Biochemist: The target is a STAS domain-containing protein from Streptomyces: MESPKVTVRSDADGVYVVSCAGEFDQDTIGELGTICARLDSGAKLLVLDVKNVAFADSSFLNTLIRLRNTRPLVLEGPLPDQLSRLLTLTGALGLFEMRDDDAQAS

The starting nanobody, numbered sequentially along its chain, is: EVQLQASGGGLVQAGGSLRLSCAASRSLSDLQTMGWYRQAPGKQRELVASIYNFGYIEYPDSVKGRFAISRDNAENTVYLQMNSLKPEDTAVYYCNTRDKSQRDFWGQGTQVTVSS

This is the structural model for those sequences.
């Protein structure tokens, strides 16, 4: 089981990128929630980089929906296959705006 | 399925302006991110401007302050106002959108040529 990692960087004035790696479930999702809650109200955009998410369950999805409902949020892909399938099967794929990885602009 | 019709390209002197238009065949409220990309000969396609459905706009540094993306939901059209044009802006410009299933749709390109 791959341990989750959540890191934050500032990408531009008011734009924060939160990178998620590893496996996320109800036992491991707490750090993501904590980190996102600490971003100040001045954030203009939250980018959740999900390309290294190895596993995600309904707790991860519920966290994404809550963040999307409370602030401007985009996902940065490409979506890993397991996460893409989760979003498709739950009908949630259309809830999220996507941002292309810079490497995808080739 | 979404069809995109791009127009407004042409030849212009350095320092000049052009306005590109991209008309969509569906309501913009049914779509997600819309954007403009460009590709010069021998180069990779690159983002020039994007606008998310919640209104946030992104530009790369190479065009920031010179280009402005906007949209008109009543006309189902996205615009790119290009000011202070440089020869380096010469490229084929494409509009793009994603639908809620994350499928990409591309318009036909429109040539922009900036002479010195």
């Amino acid at each position: 089981m791959e341990s989750p990692k959540v890191t934050v960087r500032s990408d531009a004035d008011g734009v924060y990128v939160v990178s998620c790696a590893g496996e996320f479930d109800q036992d491991t999702i707490g750090e993501l929630g904590t980190i996102c809650a600490r971003l100040d109200s001045g954030a203009k955009l939250l980018v959740l980089d999900v390309k290294n998410v190895a596993f995600a369950d309904s707790s991860f999805l519920n966290t994404l929906i809550r963040l999307r409902n409370t602030r401007p949020l985009v996902l940065e892909g490409p979506l890993p296959d397991q996460l893409s399938r989760l979003l498709t099967l739950t009908g949630a794929l259309g809830l999220f705006e996507m941002r292309d990885d810079d490497a995808q602009a080739s | 399925e979404v069809q995109l019709q791009a127009s407004g390209g042409g030849l212009v002197q350095a320092g000049g302006s052009l306005r590109l238009s991209c008309a969509a065949s569906r309501s913009l409220s049914d779509l997600q991110t819309m954007g403009w990309y460009r590709q010069a000969p021998g180069k990779q396609r690159e983002l020039v401007a994007s606008i998310y459905n919640f209104g946030y706009i992104e530009y790369p540094d190479s065009v920031k302050g010179r280009f402005a993306i906007s949209r008109d939901n009543a006309e189902n059209t996205v615009y790119l106002q290009m000011n202070s044009l440089k020869p380096e802006d010469t490229a084929v410009y494409y509009c793009n959108t994603r639908d809620k299933s994350q499928r990409d749709f591309w318009g036909q390109g429109t040539q922009v040529t900036v002479s010195s």

Structural biologist: All structures and outcomes discussed here are computed, not measured.

Biochemist: What does Asn53Asp + Ser101Gly do to the nanobody?

Structural biologist: The pair is predicted to be harmful. Asn53 in CDR2 hydrogen-bonds to target Glu97, while Ser101 in CDR3 only grazes target Leu93. The variant has no reliable pose. Aspartate may repel Glu97, but the mutations' effects cannot be separated.

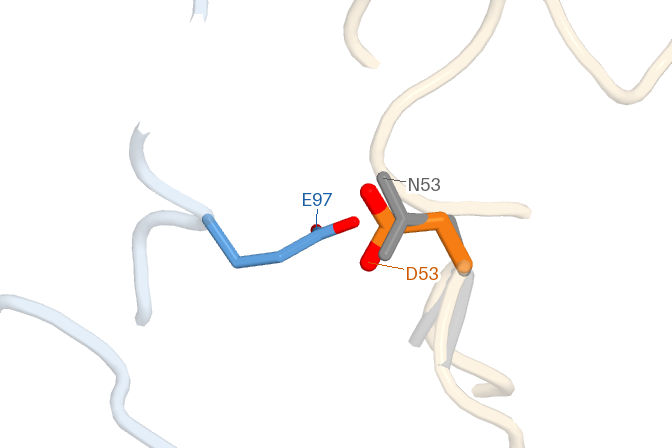
Asn53Asp overlaid on the earlier pose, with the old side chain gray, the new one orange and target Glu97 blue. Each close-up shows one of several predicted models, with close polar atoms joined by dashes; only those that persist from model to model count as bonds in the text.

Biochemist: And Tyr56Phe?

Structural biologist: That is predicted to be harmful. Tyr56 in CDR2 rests against target Lys44 and Leu45. Phenylalanine removes only the hydroxyl, yet the binder's placement becomes uncertain, which these contacts don't explain.

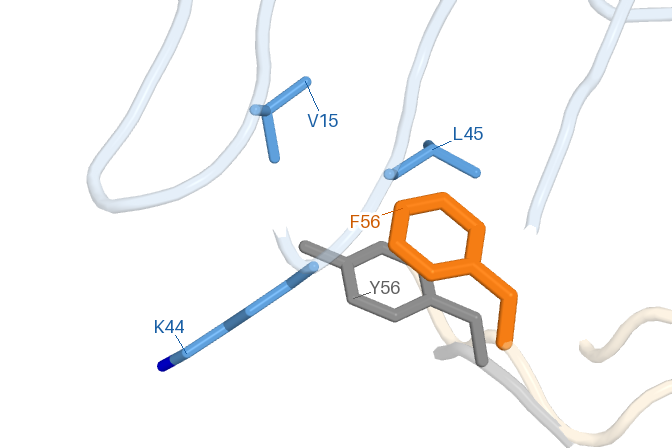
Tyr56Phe on the earlier pose, near target Val15, Lys44 and Leu45.

Biochemist: What about Tyr56His + Arg98Ser?

Structural biologist: Together they are predicted to be harmful. Histidine offers target Lys44 and Leu45 a smaller, more polar ring, and serine cannot keep the salt bridge from CDR3's Arg98 to target Asp100. Either could explain why no clear pose emerges.

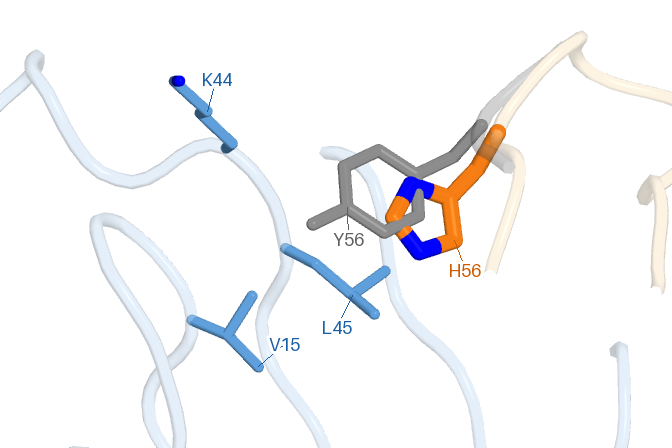
Tyr56His on the earlier pose, beside target Lys44 and Leu45.

Biochemist: How does Arg98Gly + Lys100Ser fare?

Structural biologist: The prediction is that it's harmful. This removes the arginine that pairs with target Asp100 and shortens the CDR3 lysine lying against target Gly94. Glycine may also loosen the loop, though the variant cannot be placed reliably.

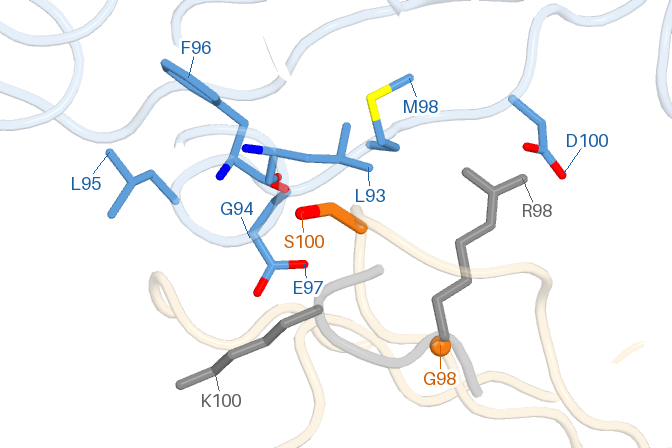
Arg98Gly + Lys100Ser on the earlier pose, with target Gly94 and Asp100.

Biochemist: And Gln32Glu + Tyr56Asp?

Structural biologist: They are predicted to be harmful, leaving no dependable pose. Gln32 in CDR1 hydrogen-bonds to the target backbone at Gly94 and Phe96. Glutamate lacks its donor group, and both mutations add negative charge, probably unwelcome at this acidic site.

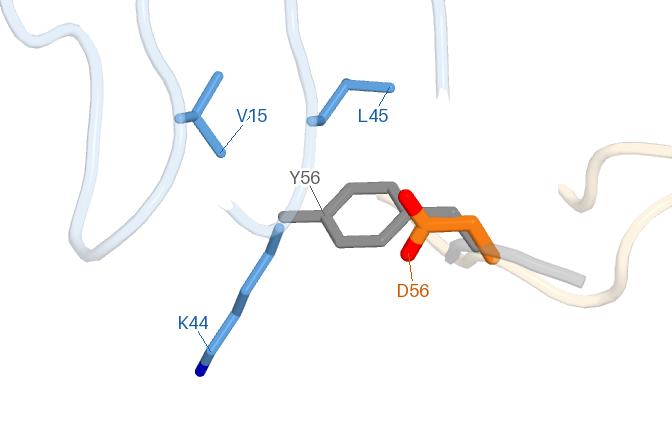
Tyr56Asp on the earlier pose, near target Lys44 and Leu45.

Biochemist: What happens with Phe54Glu + Tyr56Asp?

Structural biologist: This variant is predicted to be harmful. Phe54 in CDR2 nestles among target Leu45, Pro72, Leu73, Val74 and Glu97. Replacing two rings with carboxylates plausibly sacrifices packing on a largely nonpolar patch, and the pose is left unresolved.

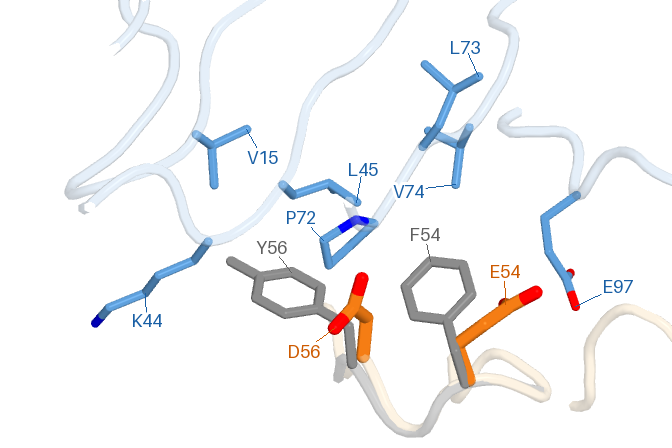
Phe54Glu + Tyr56Asp on the earlier pose, with target Leu45, Pro72, Val74 and Glu97.

Biochemist: And Phe54Gln?

Structural biologist: It is predicted to be harmless, performing about the same, and isn't carried forward. Glutamine still touches target Pro72 and hydrogen-bonds to Glu97 and the Leu73 backbone. Binder Tyr56 gains contact with target Val15, while binder Asn53 loses a hydrogen bond to Glu97. The new contacts seem to offset the lost packing.

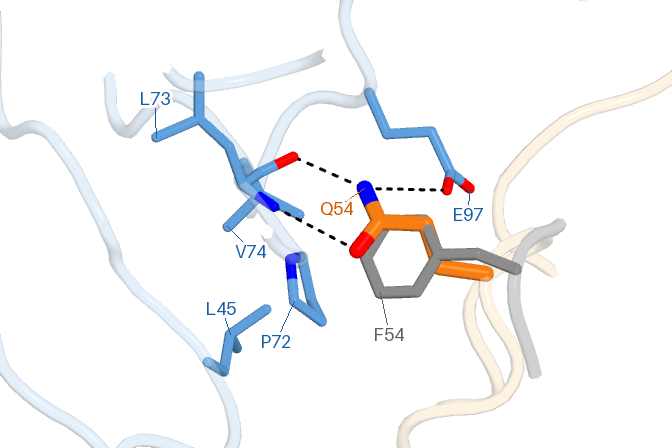
Phe54Gln among target Pro72, Leu73 and Glu97.

Biochemist: What does Tyr56Met do?

Structural biologist: Methionine there is predicted to be harmful, with no convincing pose. Although hydrophobic, its flexible chain may cover target Lys44 and Leu45 less well than a flat ring.

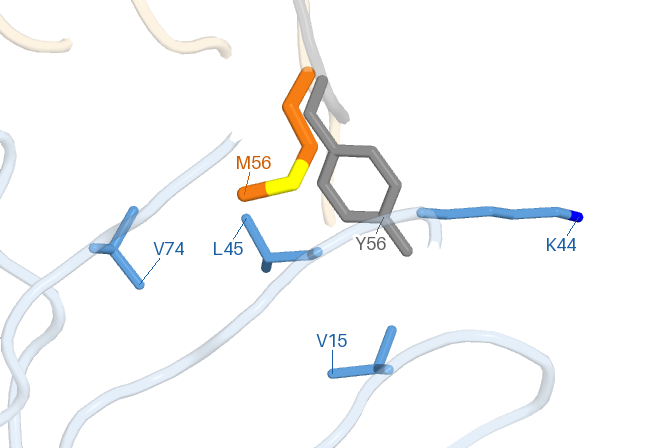
Tyr56Met on the earlier pose, near target Val15, Lys44, Leu45 and Val74.

Biochemist: How about Thr33Leu?

Structural biologist: That mutation is predicted to be harmful. Thr33 in CDR1 hydrogen-bonds to target Glu97 through both backbone and side chain. Leucine's side chain cannot, which may be why the pose becomes doubtful.

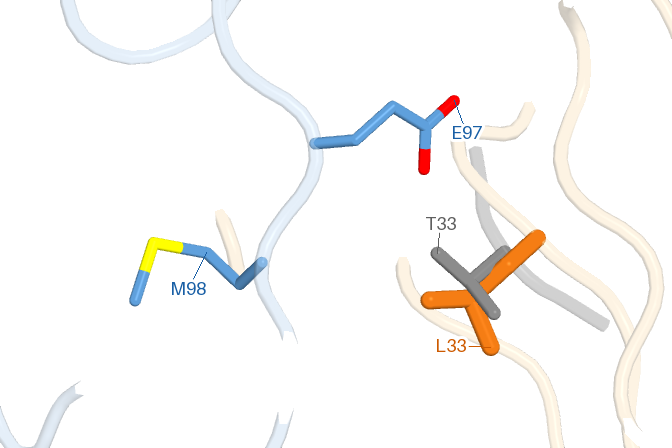
Thr33Leu on the earlier pose, beside target Glu97 and Met98.

Biochemist: And Tyr52Gly?

Structural biologist: It's predicted to be harmful. Tyr52 in CDR2 lies against target Val74 and Glu97. Glycine presumably leaves that surface uncovered, and the model finds no reliable arrangement.

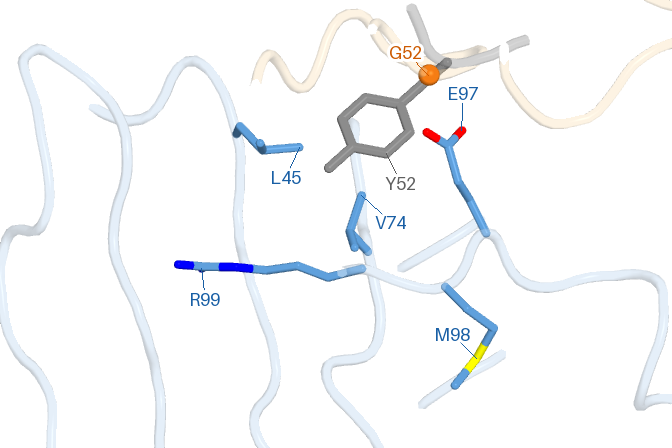
Tyr52Gly with target Val74, Glu97 and Arg99.

Biochemist: What of Gln32Glu + Tyr52Arg?

Structural biologist: This combination is predicted to be harmful, its pose uncertain. Glutamate would put an acid beside target Glu97, and arginine would replace the ring on target Val74 with a charged chain. Either or both could be responsible.

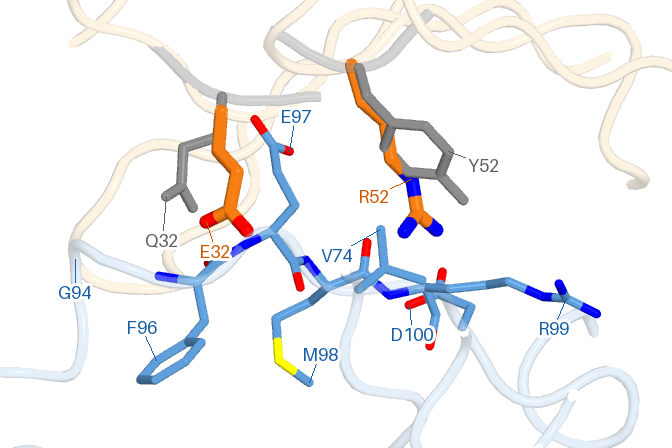
Gln32Glu + Tyr52Arg on the earlier pose, with target Val74, Gly94, Phe96 and Glu97.

Biochemist: And Gln32Arg?

Structural biologist: It is predicted to be helpful, and this variant becomes the working design. Arginine keeps the hydrogen bond to target Gly94's backbone and the contact with Glu97, but drops the bond to Phe96. Binder Thr33 gains one to target Met98's backbone. Positive charge probably suits these acidic surroundings, although no new salt bridge appears.

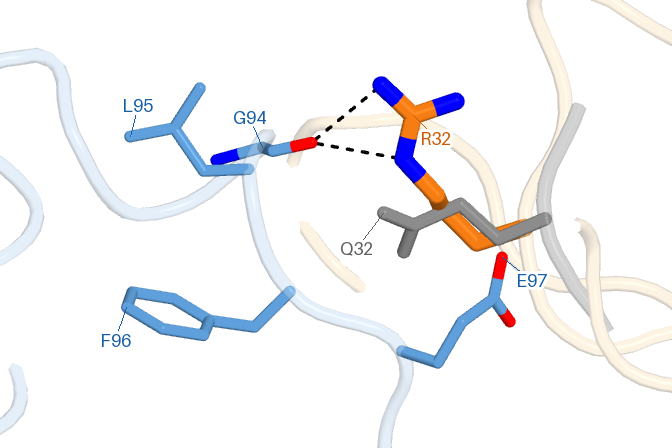
Gln32Arg beside target Gly94, Phe96 and Glu97.

Biochemist: What does Thr33Arg + Tyr56Phe do on that background?

Structural biologist: The pair is predicted to be helpful, and both join the working design. Arg33 retains its backbone hydrogen bond to target Glu97 and its bond to Met98, and forms a salt bridge with Asp100 as binder Arg98 loses its own. Framework residues Tyr37 and Leu47 also reach Asp100. Phe56 touches target Val15, Lys44 and Leu45.

Since Tyr56Phe alone is unfavorable in the starting design, Arg33 is the likelier contributor, but no variant isolates it.

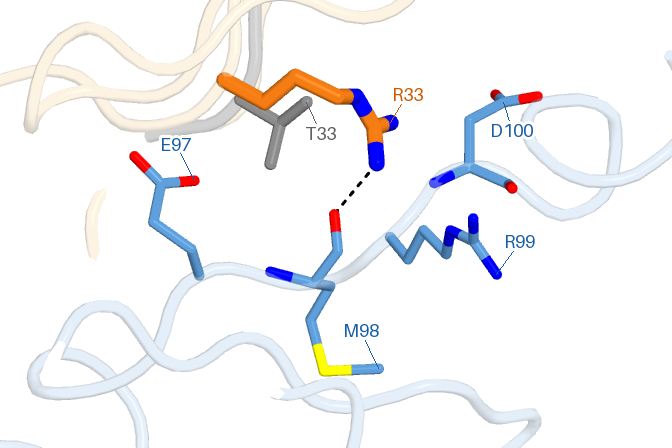
Thr33Arg with target Glu97, Met98, Arg99 and Asp100.

Biochemist: How about Tyr52Leu + Phe56Tyr?

Structural biologist: That is predicted to be very harmful. Tyr52 spans target Val74, Glu97 and Arg99, whereas leucine reaches only Glu97, and Tyr56 keeps only target Leu45. The binder shifts: its Arg33 and Tyr37 lose hydrogen bonds to target Met98 and Asp100, respectively, although its Arg98 regains the Asp100 salt bridge. CDR2 packing may therefore help position the polar contacts.

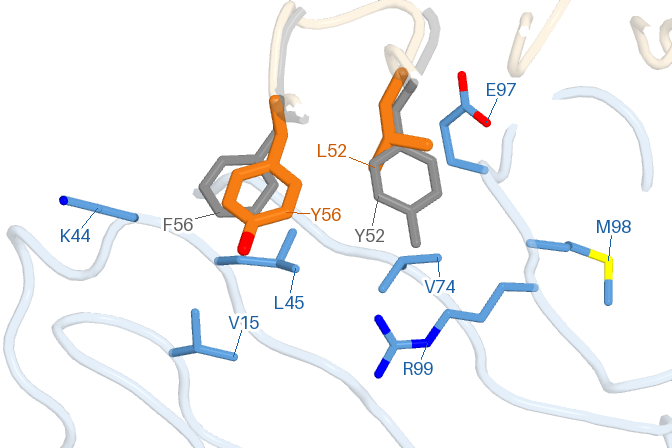
Tyr52Leu + Phe56Tyr with target Val15, Leu45, Val74, Glu97 and Arg99.

Biochemist: And Arg32Glu + Arg33Gln?

Structural biologist: They are predicted to be severely harmful, with no trustworthy pose. Glutamine cannot make Arg33's salt bridge to target Asp100, and glutamate cannot donate Arg32's hydrogen bond to target Gly94. Trading two positive charges for a negative one probably adds repulsion.

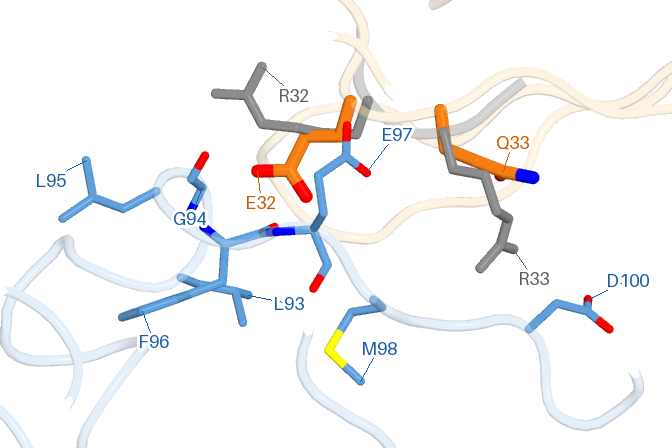
Arg32Glu + Arg33Gln on the earlier pose, near target Gly94, Glu97 and Asp100.

Biochemist: What happens with Ile57Thr + Asp104Pro?

Structural biologist: These are predicted to be helpful, and both are kept. Position 57 in CDR2 has no persistent target contact before or after. In CDR3, Asp104 has none either, and proline just brushes target Asp102. The gains lie elsewhere: binder Arg33 forms a salt bridge with Asp102, and binder Tyr37 settles against target Asp102 and Ala103. Removing an acid or stiffening CDR3 might let this target segment approach, but neither mutation can be credited alone.

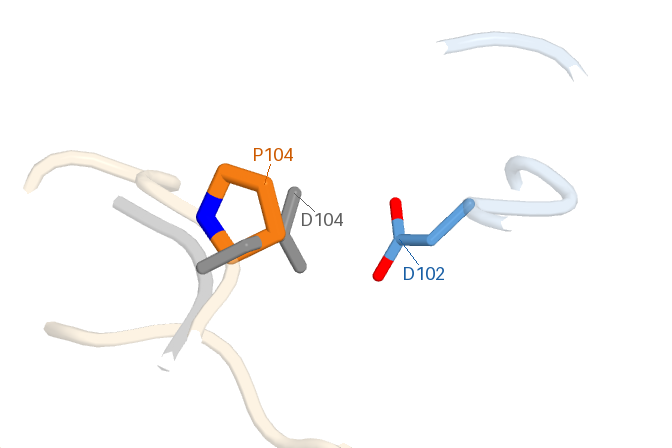
Asp104Pro beside target Asp102.

Biochemist: Which design is best overall?

Structural biologist: The one carrying Gln32Arg + Thr33Arg + Tyr56Phe + Ile57Thr + Asp104Pro, predicted to be far better than the start, with a confidently modelled interface: EVQLQASGGGLVQAGGSLRLSCAASRSLSDLRRMGWYRQAPGKQRELVASIYNFGFTEYPDSVKGRFAISRDNAENTVYLQMNSLKPEDTAVYYCNTRDKSQRPFWGQGTQVTVSS

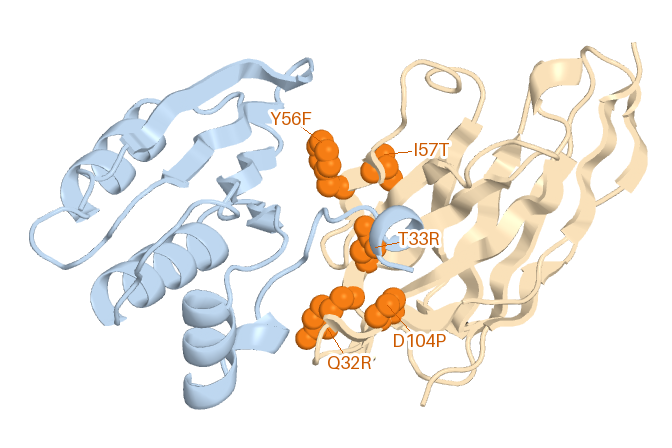
The final complex, with the target pale blue, the binder pale orange and the mutated side chains as orange spheres.

Biochemist: So what does this target want from a binder?

Structural biologist: The predictions favor positive charge and hydrogen-bond donors along the target stretch from Leu93 to Ala103. In the final model, binder Arg32 and Gln102 bond to its backbone, and binder Arg33 and Arg98 pair with target Asp102. The framework's Tyr37 and Trp106 lie against target Asp102 and Ala103. An acid has a place where it meets a base, as binder Glu58 does with target Arg99.

They also favor aromatic rings at binder positions 52 and 56, covering target Val74, Val15 and Leu45, with Phe56 supported only alongside Arg32 and Arg33. Position 54 accepts phenylalanine or glutamine.

They argue against shrinking Tyr52, or placing leucine at 33 or methionine at 56. New acids at binder positions 32, 53, 54 and 56 also look best avoided, though that evidence comes entirely from paired mutations.